# Mutating a minibinder against a Triparma aldolase-family protein

The target is an HpcH/HpaI aldolase/citrate lyase domain-containing protein from Triparma.

Target sequence: MNTPSLVRQPYSTENYQRIMDAGATNVLCPMVSTAEDARAVVAASKFPPLGTRGCAGGPWNEFGTGPDAFAVSKTNDQVTVGVQIETLEGVENAREIASTPGVDWVFLGPVDLAVAMGKIETSEGWRHPEVRSVIANVGRIVRDEGKNVGTLITGPDDLENFDGFNVNVCLGSQLLKLGSDSFLASVKDP

Starting binder sequence: PPSLLSLSEDARRRVFRAIARLVADNGITTDDFIVILFVEEDDDGISVLVSVQAPDGHVYVARVRN

Co-folded model of the target and the binder:
């Protein structure tokens, strides 16, 4: 996993080229609902033959001066493409999204999914059992296709409910609110 | 693929210490930072890439081996 920057942006070819040329090596595209959406994100993020990203000078290649300034195949290996499934259509198409060549990981966004499922205004909100069940089921599909999968982790129950999720997104406010002892209960020795 | 539950207890504690260190050492003083934990496996075993994104967009990373 290439790590120096992660940029979460809606897809557009112009935005992704600008972000990648500025040095971003990890992207996470929200609202991916089809394999065609996933292919477009990959195409914007990778150089040929994997995509259609243009090759220009910028921070990503030390403005054309570094020892590997035009190492497009090495750059393609370093770019990590993530897509978010958070619509009902995306859930339905989860296997074809996950199996898309060049997609490295899938993020299952519980808040927007809960909105899409009509659960956000329930007492459970985005933690509604049906929303969590969909996340777990899509997560299994993504793992079956050999891709990394992640979701929002807000407490110890999430670690057990989403076992096998190898990407874990945690909000600072949740980590601080729960205190380290409560959040660490599932990872501490009893 | 491996998950946080695949780590030893000691490694999981070291992940949370790494988060705390990245936050403290880089002057992150508000609670609106984001942590992403990438659990990976290579020839040397399981590791976690700890990524802390500050509110200003800077990303700070550390790797914790199992």
């Amino acid at each position: 996993m290439n790590t120096p920057s992660l940029v979460r942006q809606p897809y557009s070819t112009e935005n992704y080229q600008r972000i990648m040329d500025a040095g971003a090596t990890n992207v996470l595209c929200p609202m991916v609902s089809t394999a065609e959406d996933a292919r477009a994100v990959v195409a914007a993020s990778k150089f040929p033959p994997l995509g259609t990203r243009g090759c220009a000078g910028g921070p990503w290649n030390e403005f054309g001066t570094g020892p590997d300034a035009f190492a497009v195949s090495k750059t393609n290996d370093q770019v990590t493409v993530g897509v978010q499934i958070e619509t009902l259509e995306g859930v339905e198409n989860a296997r074809e999204i996950a199996s898309t060549p060049g997609v490295d990981w899938v993020f299952l966004g519980p808040v927007d999914l809960a909105v899409a499922m009509g659960k956000i205004e329930t007492s459970e909100g985005w933690r509604h059992p049906e929303v969590r069940s969909v996340i777990a089921n899509v997560g299994r599909i993504v793992r079956d296709e050999g891709k990394n999968v992640g979701t929002l982790i807000t407490g110890p129950d999430d670690l057990e409910n989403f076992d096998g999720f190898n990407v874990n997104v945690c909000l600072g406010s949740q980590l601080l609110k729960l205190g380290s002892d409560s959040f660490l209960a599932s990872v501490k020795d009893p | 693929p491996p998950s946080l539950l695949s780590l030893s207890e000691d490694a999981r504690r070291r992940v949370f210490r790494a988060i705390a260190r990245l936050v403290a050492d880089n002057g992150i003083t508000t609670d609106d930072f984001i942590v992403i934990l990438f659990v990976e496996e290579d020839d040397d075993g399981i590791s976690v890439l700890v990524s802390v994104q500050a509110p200003d967009g800077h990303v700070y990373v550390a790797r914790v081996r199992n």

Every structure and every change in binding described here comes from computation, not from measurement.

## 1. R12K

The starting design is the first incumbent, the best binder so far. Its R12, in helix 1, rests against target V187. Would R12K disrupt binding to the target?

Prediction: No, binding looks undisturbed. K12 makes no lasting contact with the target, so the touch on V187 appears dispensable in this design. Lysine also preserves the positive charge and much of the length. The incumbent stays.

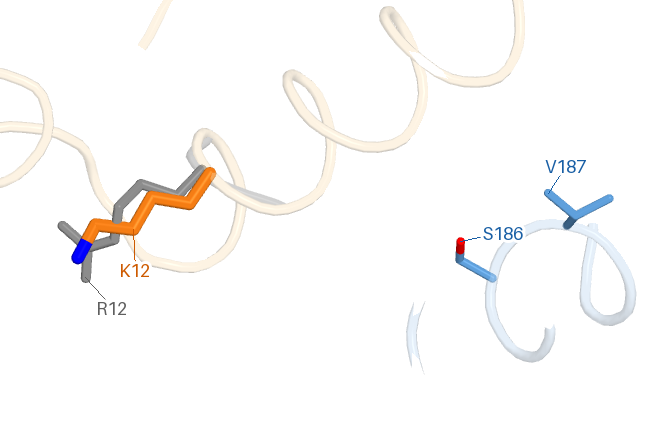
R12K near target S186 and V187, with the old side chain in gray, the new one in orange and target residues in blue. Here and below, any dashes link polar atoms that lie close in one sampled model; a bond that most other predictions lack is treated as absent in the text.

## 2. I36M

Binder I36, in strand 1, lies against target L6 and V169. Does I36M reduce binding to the target?

Prediction: Yes, it reduces it. M36 keeps both neighbors and also reaches target W105, so the contacts do not explain the loss. Possibly the flexible methionine supports the strand less well than β-branched isoleucine. I36 is retained.

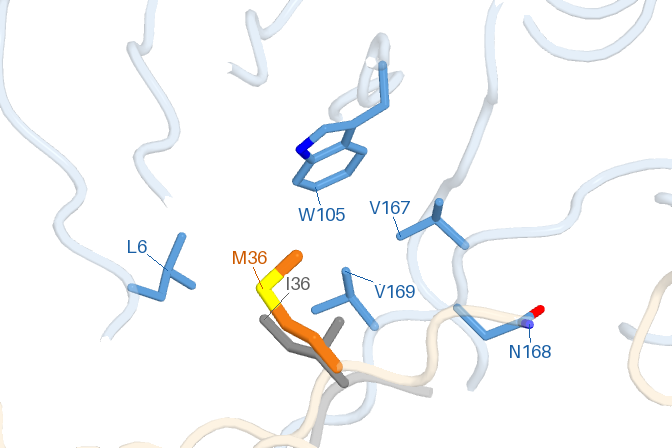
I36M among target L6, W105 and V169.

## 3. E9A and F33Y

Binder E9, in helix 1, sits near the like charge of target D189. F33, in the loop before strand 1, forms a backbone hydrogen bond with target G172 and packs against G172 and L176. Is the E9A/F33Y mutant expected to keep, gain or lose binding?

Prediction: It is likely to keep it. A9 removes the like-charge pairing and has no steady partner. Y33 holds on to G172 but loses L176. A small benefit may offset a small cost, or neither mutation may matter much here. Neither is carried forward.

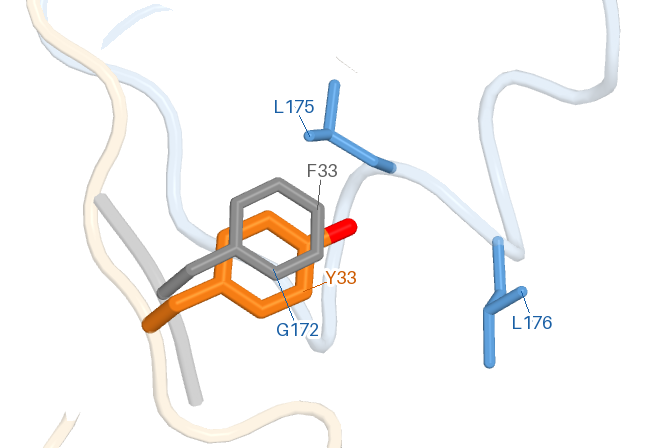
F33Y beside target G172, L175 and L176.

## 4. A20M

Binder A20, in helix 1, has no consistent contact with the target. What happens to binding in the A20M mutant?

Prediction: It likely goes up. M20 reaches target L176, and binder F16 gains contact with target L175. The longer nonpolar side chain probably covers hydrophobic surface that alanine is too short to reach. This mutant becomes the incumbent.

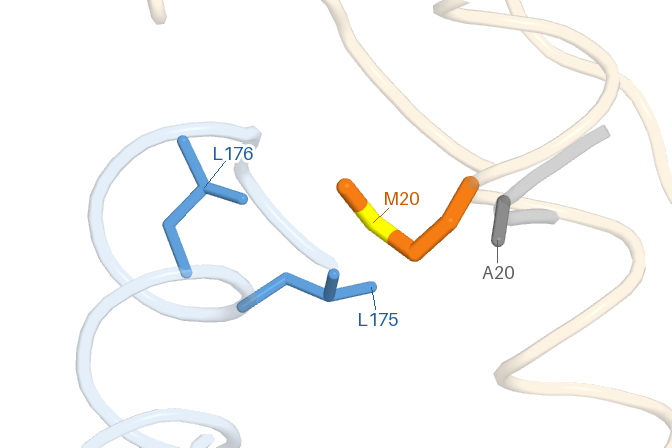
A20M beside target L175 and L176.

## 5. F33Y

Binder F33 lies against target G172 and L176, and now shares L176 with binder M20. Would F33Y alone disrupt binding?

Prediction: Yes, binding is expected to weaken. Y33 keeps its backbone bond and packing with G172, but both it and M20 lose L176. The added hydroxyl may fit poorly in this nonpolar cluster. The milder result in mutant 3 could reflect the presence of E9A, or the absence of an M20 contact to lose. F33 stays.

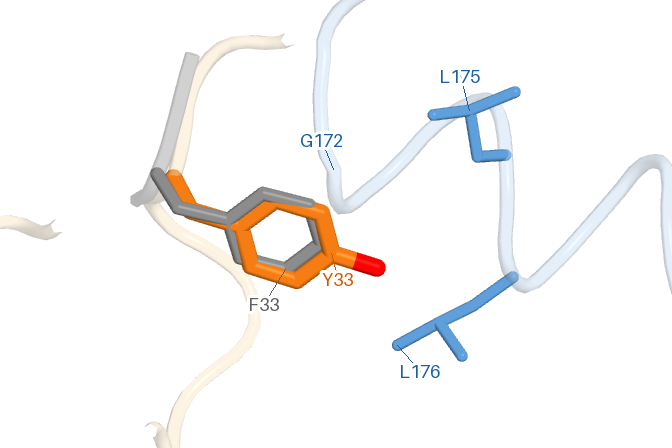
F33Y with target G172, L175 and L176.

## 6. L49I

Binder L49, in strand 2, packs against target P4. Does L49I reduce binding?

Prediction: No, binding holds. I49 and binder V61 both lose their packing on P4, while binder L37 adds a hydrogen bond to target N168 and F38 meets target N166. These shifts may balance, and the side chain remains hydrophobic and equal in size. The incumbent is unchanged.

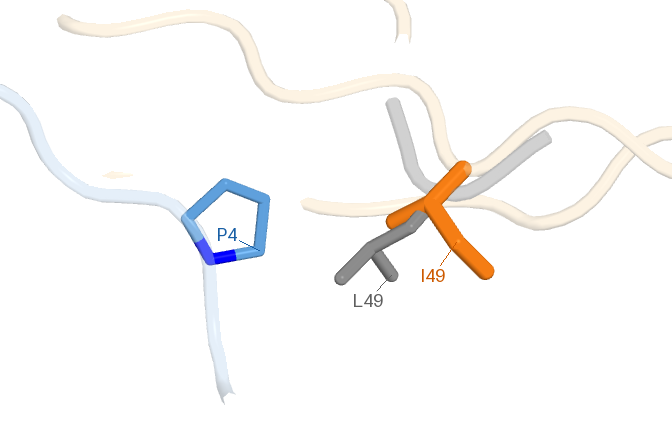
L49I near target P4.

## 7. P1W, L5A and F33N

In the binder's N-terminal loop, P1 touches target R143, and L5 lies against target L159, E160 and D163. Binder F33 covers target G172 and L176. Should the P1W/L5A/F33N mutant keep, gain or lose binding?

Prediction: It is likely to lose binding, by a large margin. The model cannot place the binder reliably, so no new contacts can be described. Removing nonpolar bulk at two separate sites is a plausible cause, though the large tryptophan may also contribute. All three mutations are dropped.

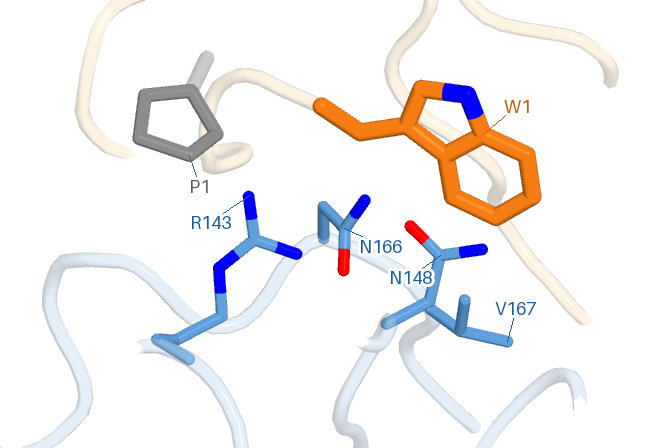
P1W, with the mutant overlaid on the incumbent's pose, near target R143, N148, N166 and V167.

## 8. L5A, M20E and F38L

Binder L5 contacts target L159, E160 and D163, M20 contacts target L176, and F38, in strand 1, contacts target V167. What happens to binding with L5A, M20E and F38L together?

Prediction: It likely goes down. A5 only grazes L159 and E160, L38 only grazes N166 and V167, and E20 has no stable contact. Binder F16 also loses target G179, although binder Q53 picks up target L6. Two side chains shrink and a third brings charge near a leucine, so poorer hydrophobic packing is a reasonable explanation, with no single mutation identifiable as the cause. The incumbent stands.

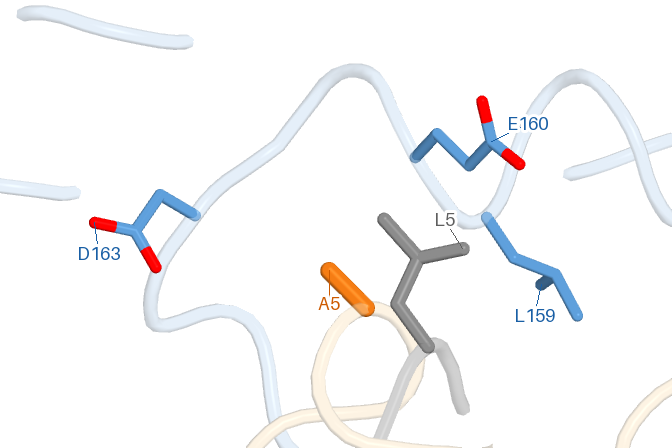
L5A facing target L159, E160 and D163.

## 9. F33K and L49Q

Binder F33 packs against target G172 and L176, and binder L49 against target P4. Would F33K with L49Q disrupt binding?

Prediction: Yes, binding is predicted to be severely disrupted. No dependable bound arrangement emerges. Both mutations put polar groups where nonpolar ones meet the target, and L49Q might also disturb the binder's fold. Their effects cannot be separated, and neither is kept.

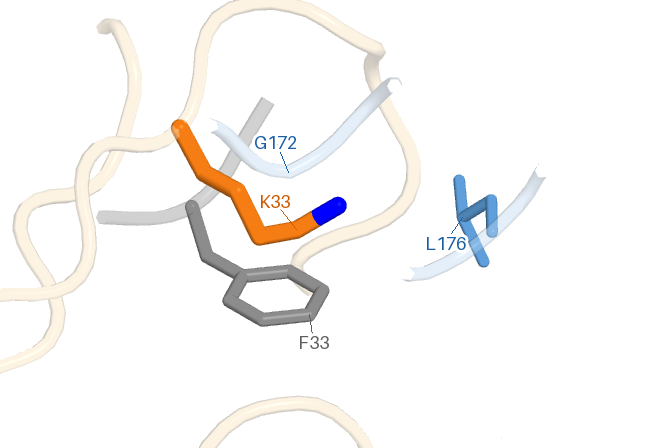
F33K with target G172 and L176.

## 10. F33I, I34Q and L37V

Binder F33 sits on target G172 and L176. In strand 1, I34 brushes target V169, C170 and L171, and L37 pairs through its backbone with target N168. Does combining F33I, I34Q and L37V reduce binding?

Prediction: Yes, it reduces it sharply. The binder's position on the target becomes uncertain. Isoleucine lacks the broad, flat ring of F33, and the other mutations alter the strand that pairs with the target, so any of them could contribute. The incumbent is retained.

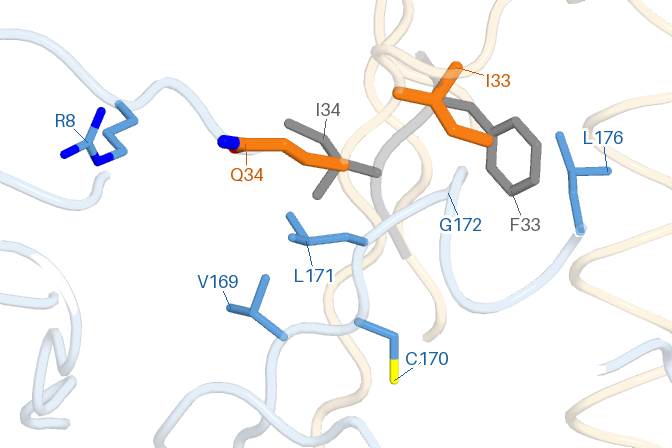
F33I and I34Q along target V169, C170, L171, G172 and L176.

## 11. P2V, S3G and A18S

In the binder's N-terminal loop, P2 lightly touches target N166, while S3 hydrogen-bonds to target D163 and rests on G164. Binder A18, in helix 1, has no regular target contact. Is the P2V/S3G/A18S mutant expected to keep, gain or lose binding?

Prediction: It is likely to gain binding. V2 skims target G164, F165 and N166, G3 skims G164 and F165, and S18 has no steady partner. The bond to D163 is gone, so the contacts offer no clear explanation. A more flexible N-terminus might settle more easily, but no mutation is tested alone. All three enter the new incumbent.

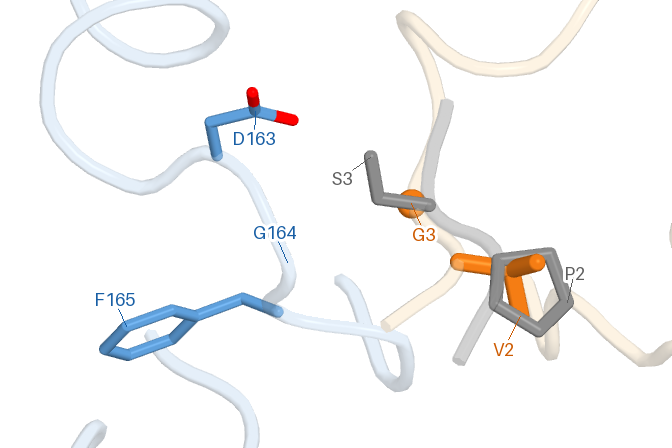
S3G and P2V beside target D163, G164 and F165.

## 12. V2E, L37N and V59A

Binder V2 skims target G164, F165 and N166, and L37 shares a backbone hydrogen bond with target N168. Binder V59, in strand 3, packs against target P4 and S5. What happens to binding in the V2E/L37N/V59A mutant?

Prediction: It likely goes down. E2 forms a salt bridge with target R143, N37 keeps the backbone bond, and A59 retains S5 but loses P4. An exposed salt bridge may be too little to repay the lost packing, and asparagine is generally a poorer strand former than leucine. None of the mutations is adopted.

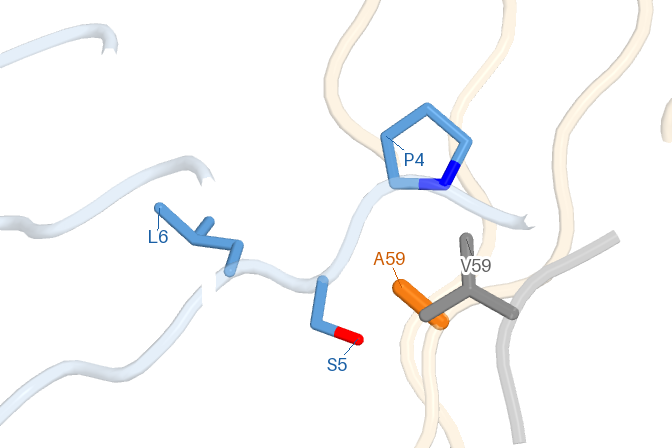
V59A near target P4, S5 and L6.

## 13. F33L

Binder F33 bonds to the backbone of target G172 and lays its side chain against G172 and L176. Would F33L disrupt binding?

Prediction: Yes, the modelled binding falls steeply. L33 keeps the backbone bond but packs against neither residue. Binder D31 also loses its backbone bond to target S173, and F16 loses target L175. Hydrophobicity alone seems insufficient: the phenyl ring probably lies close over the glycine and steadies the nearby contacts. F33 is kept.

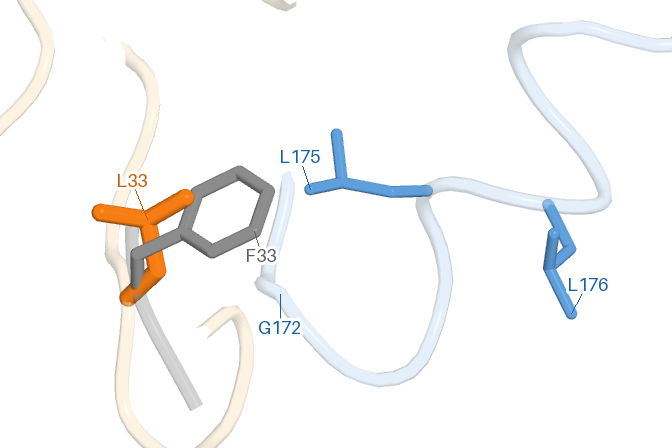
F33L next to target G172, L175 and L176.

## 14. I19V and V61R

Binder I19, in helix 1, makes slight contact with target L175, as does V61, in strand 3, with target T3 and P4. Does I19V with V61R reduce binding?

Prediction: No, it increases it. V19 packs against L175, while R61 still only brushes T3 and P4. Binder V2 gains a backbone hydrogen bond to target R143, and F38 gains target N148 and N166, although V35 loses L175. The smaller valine may let the helix sit closer, but R61 could also play a part. Both mutations pass into the new incumbent.

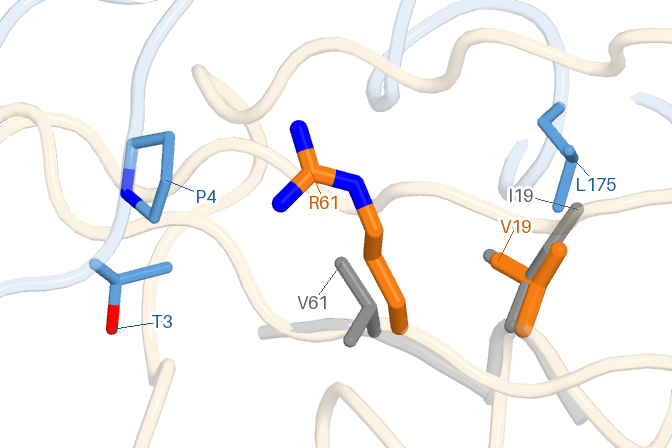
V61R and I19V with target T3, P4 and L175.

## 15. R12N

Binder R12, in helix 1, now lies against target L184 and hydrogen-bonds to its backbone. Should the R12N mutant keep, gain or lose binding?

Prediction: It is likely to lose a great deal of binding. N12 merely grazes target P156. Binder V35 gains packing on target C170, but the N-terminal loop loosens: V2 loses its bond to target R143, L4 loses target N168, and L5 loses target E160. Since lysine is tolerated in the starting design, length or positive charge may be what counts, and asparagine has neither. R12 stays.

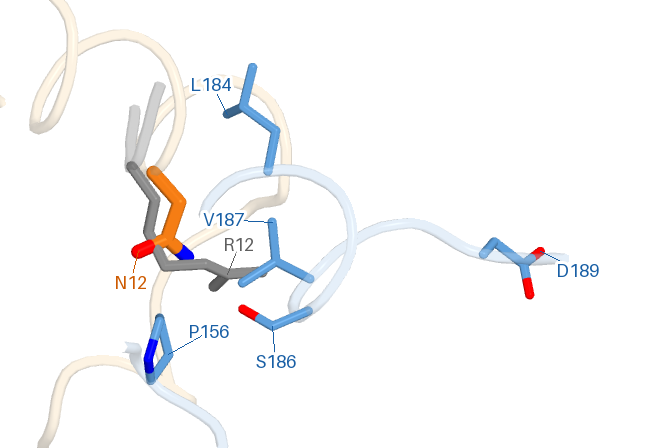
R12N with target P156, L184, V187 and D189.

## What this target wants from a binder

The best design is mutant 14, which carries P2V, S3G, A18S, I19V, A20M and V61R. It has a confidently modelled interface and is predicted to bind far better than the starting design.

Final binder sequence: PVGLLSLSEDARRRVFRSVMRLVADNGITTDDFIVILFVEEDDDGISVLVSVQAPDGHVYRARVRN

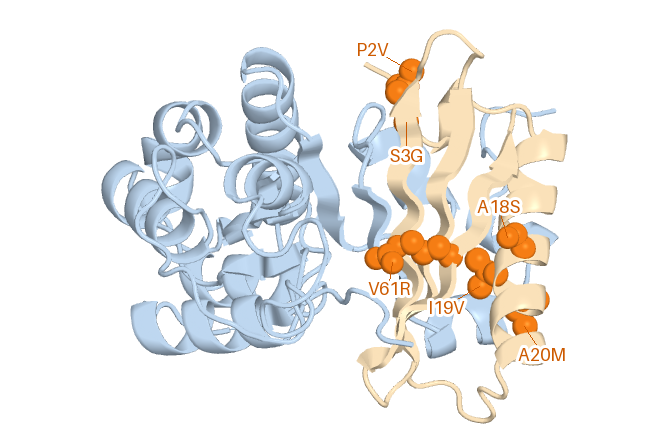
The final complex, with the target in pale blue, the binder in pale orange and side chains that differ from the start as orange spheres.

The predictions favor a binder that pairs its backbone with the target's: binder D31, F33, V35, L37 and V39 bond to target S173, G172, C170, N168 and N166, respectively. Phenylalanine at binder position 33 is the clearest side-chain preference, with tyrosine costing binding and leucine costing much more. Isoleucine is preferred to methionine at 36.

They also favor nonpolar cover for target L175 and L176, supplied by binder F16, V19 and M20 together with F33. Binder position 12 appears to need a long, positively charged side chain, with arginine reaching target L184. Nearby, binder V15 also meets L184, and R13 forms a salt bridge with target D181, though neither is tested.

Binder L4 and L5 on target L159, F38 on target V167, and V59 on target S5 add further packing, but the case for keeping their bulk rests on contacts and combined mutations. On these predictions, the changes to avoid are replacing F33, shortening R12 to asparagine, and swapping hydrophobic contact residues for small or polar ones.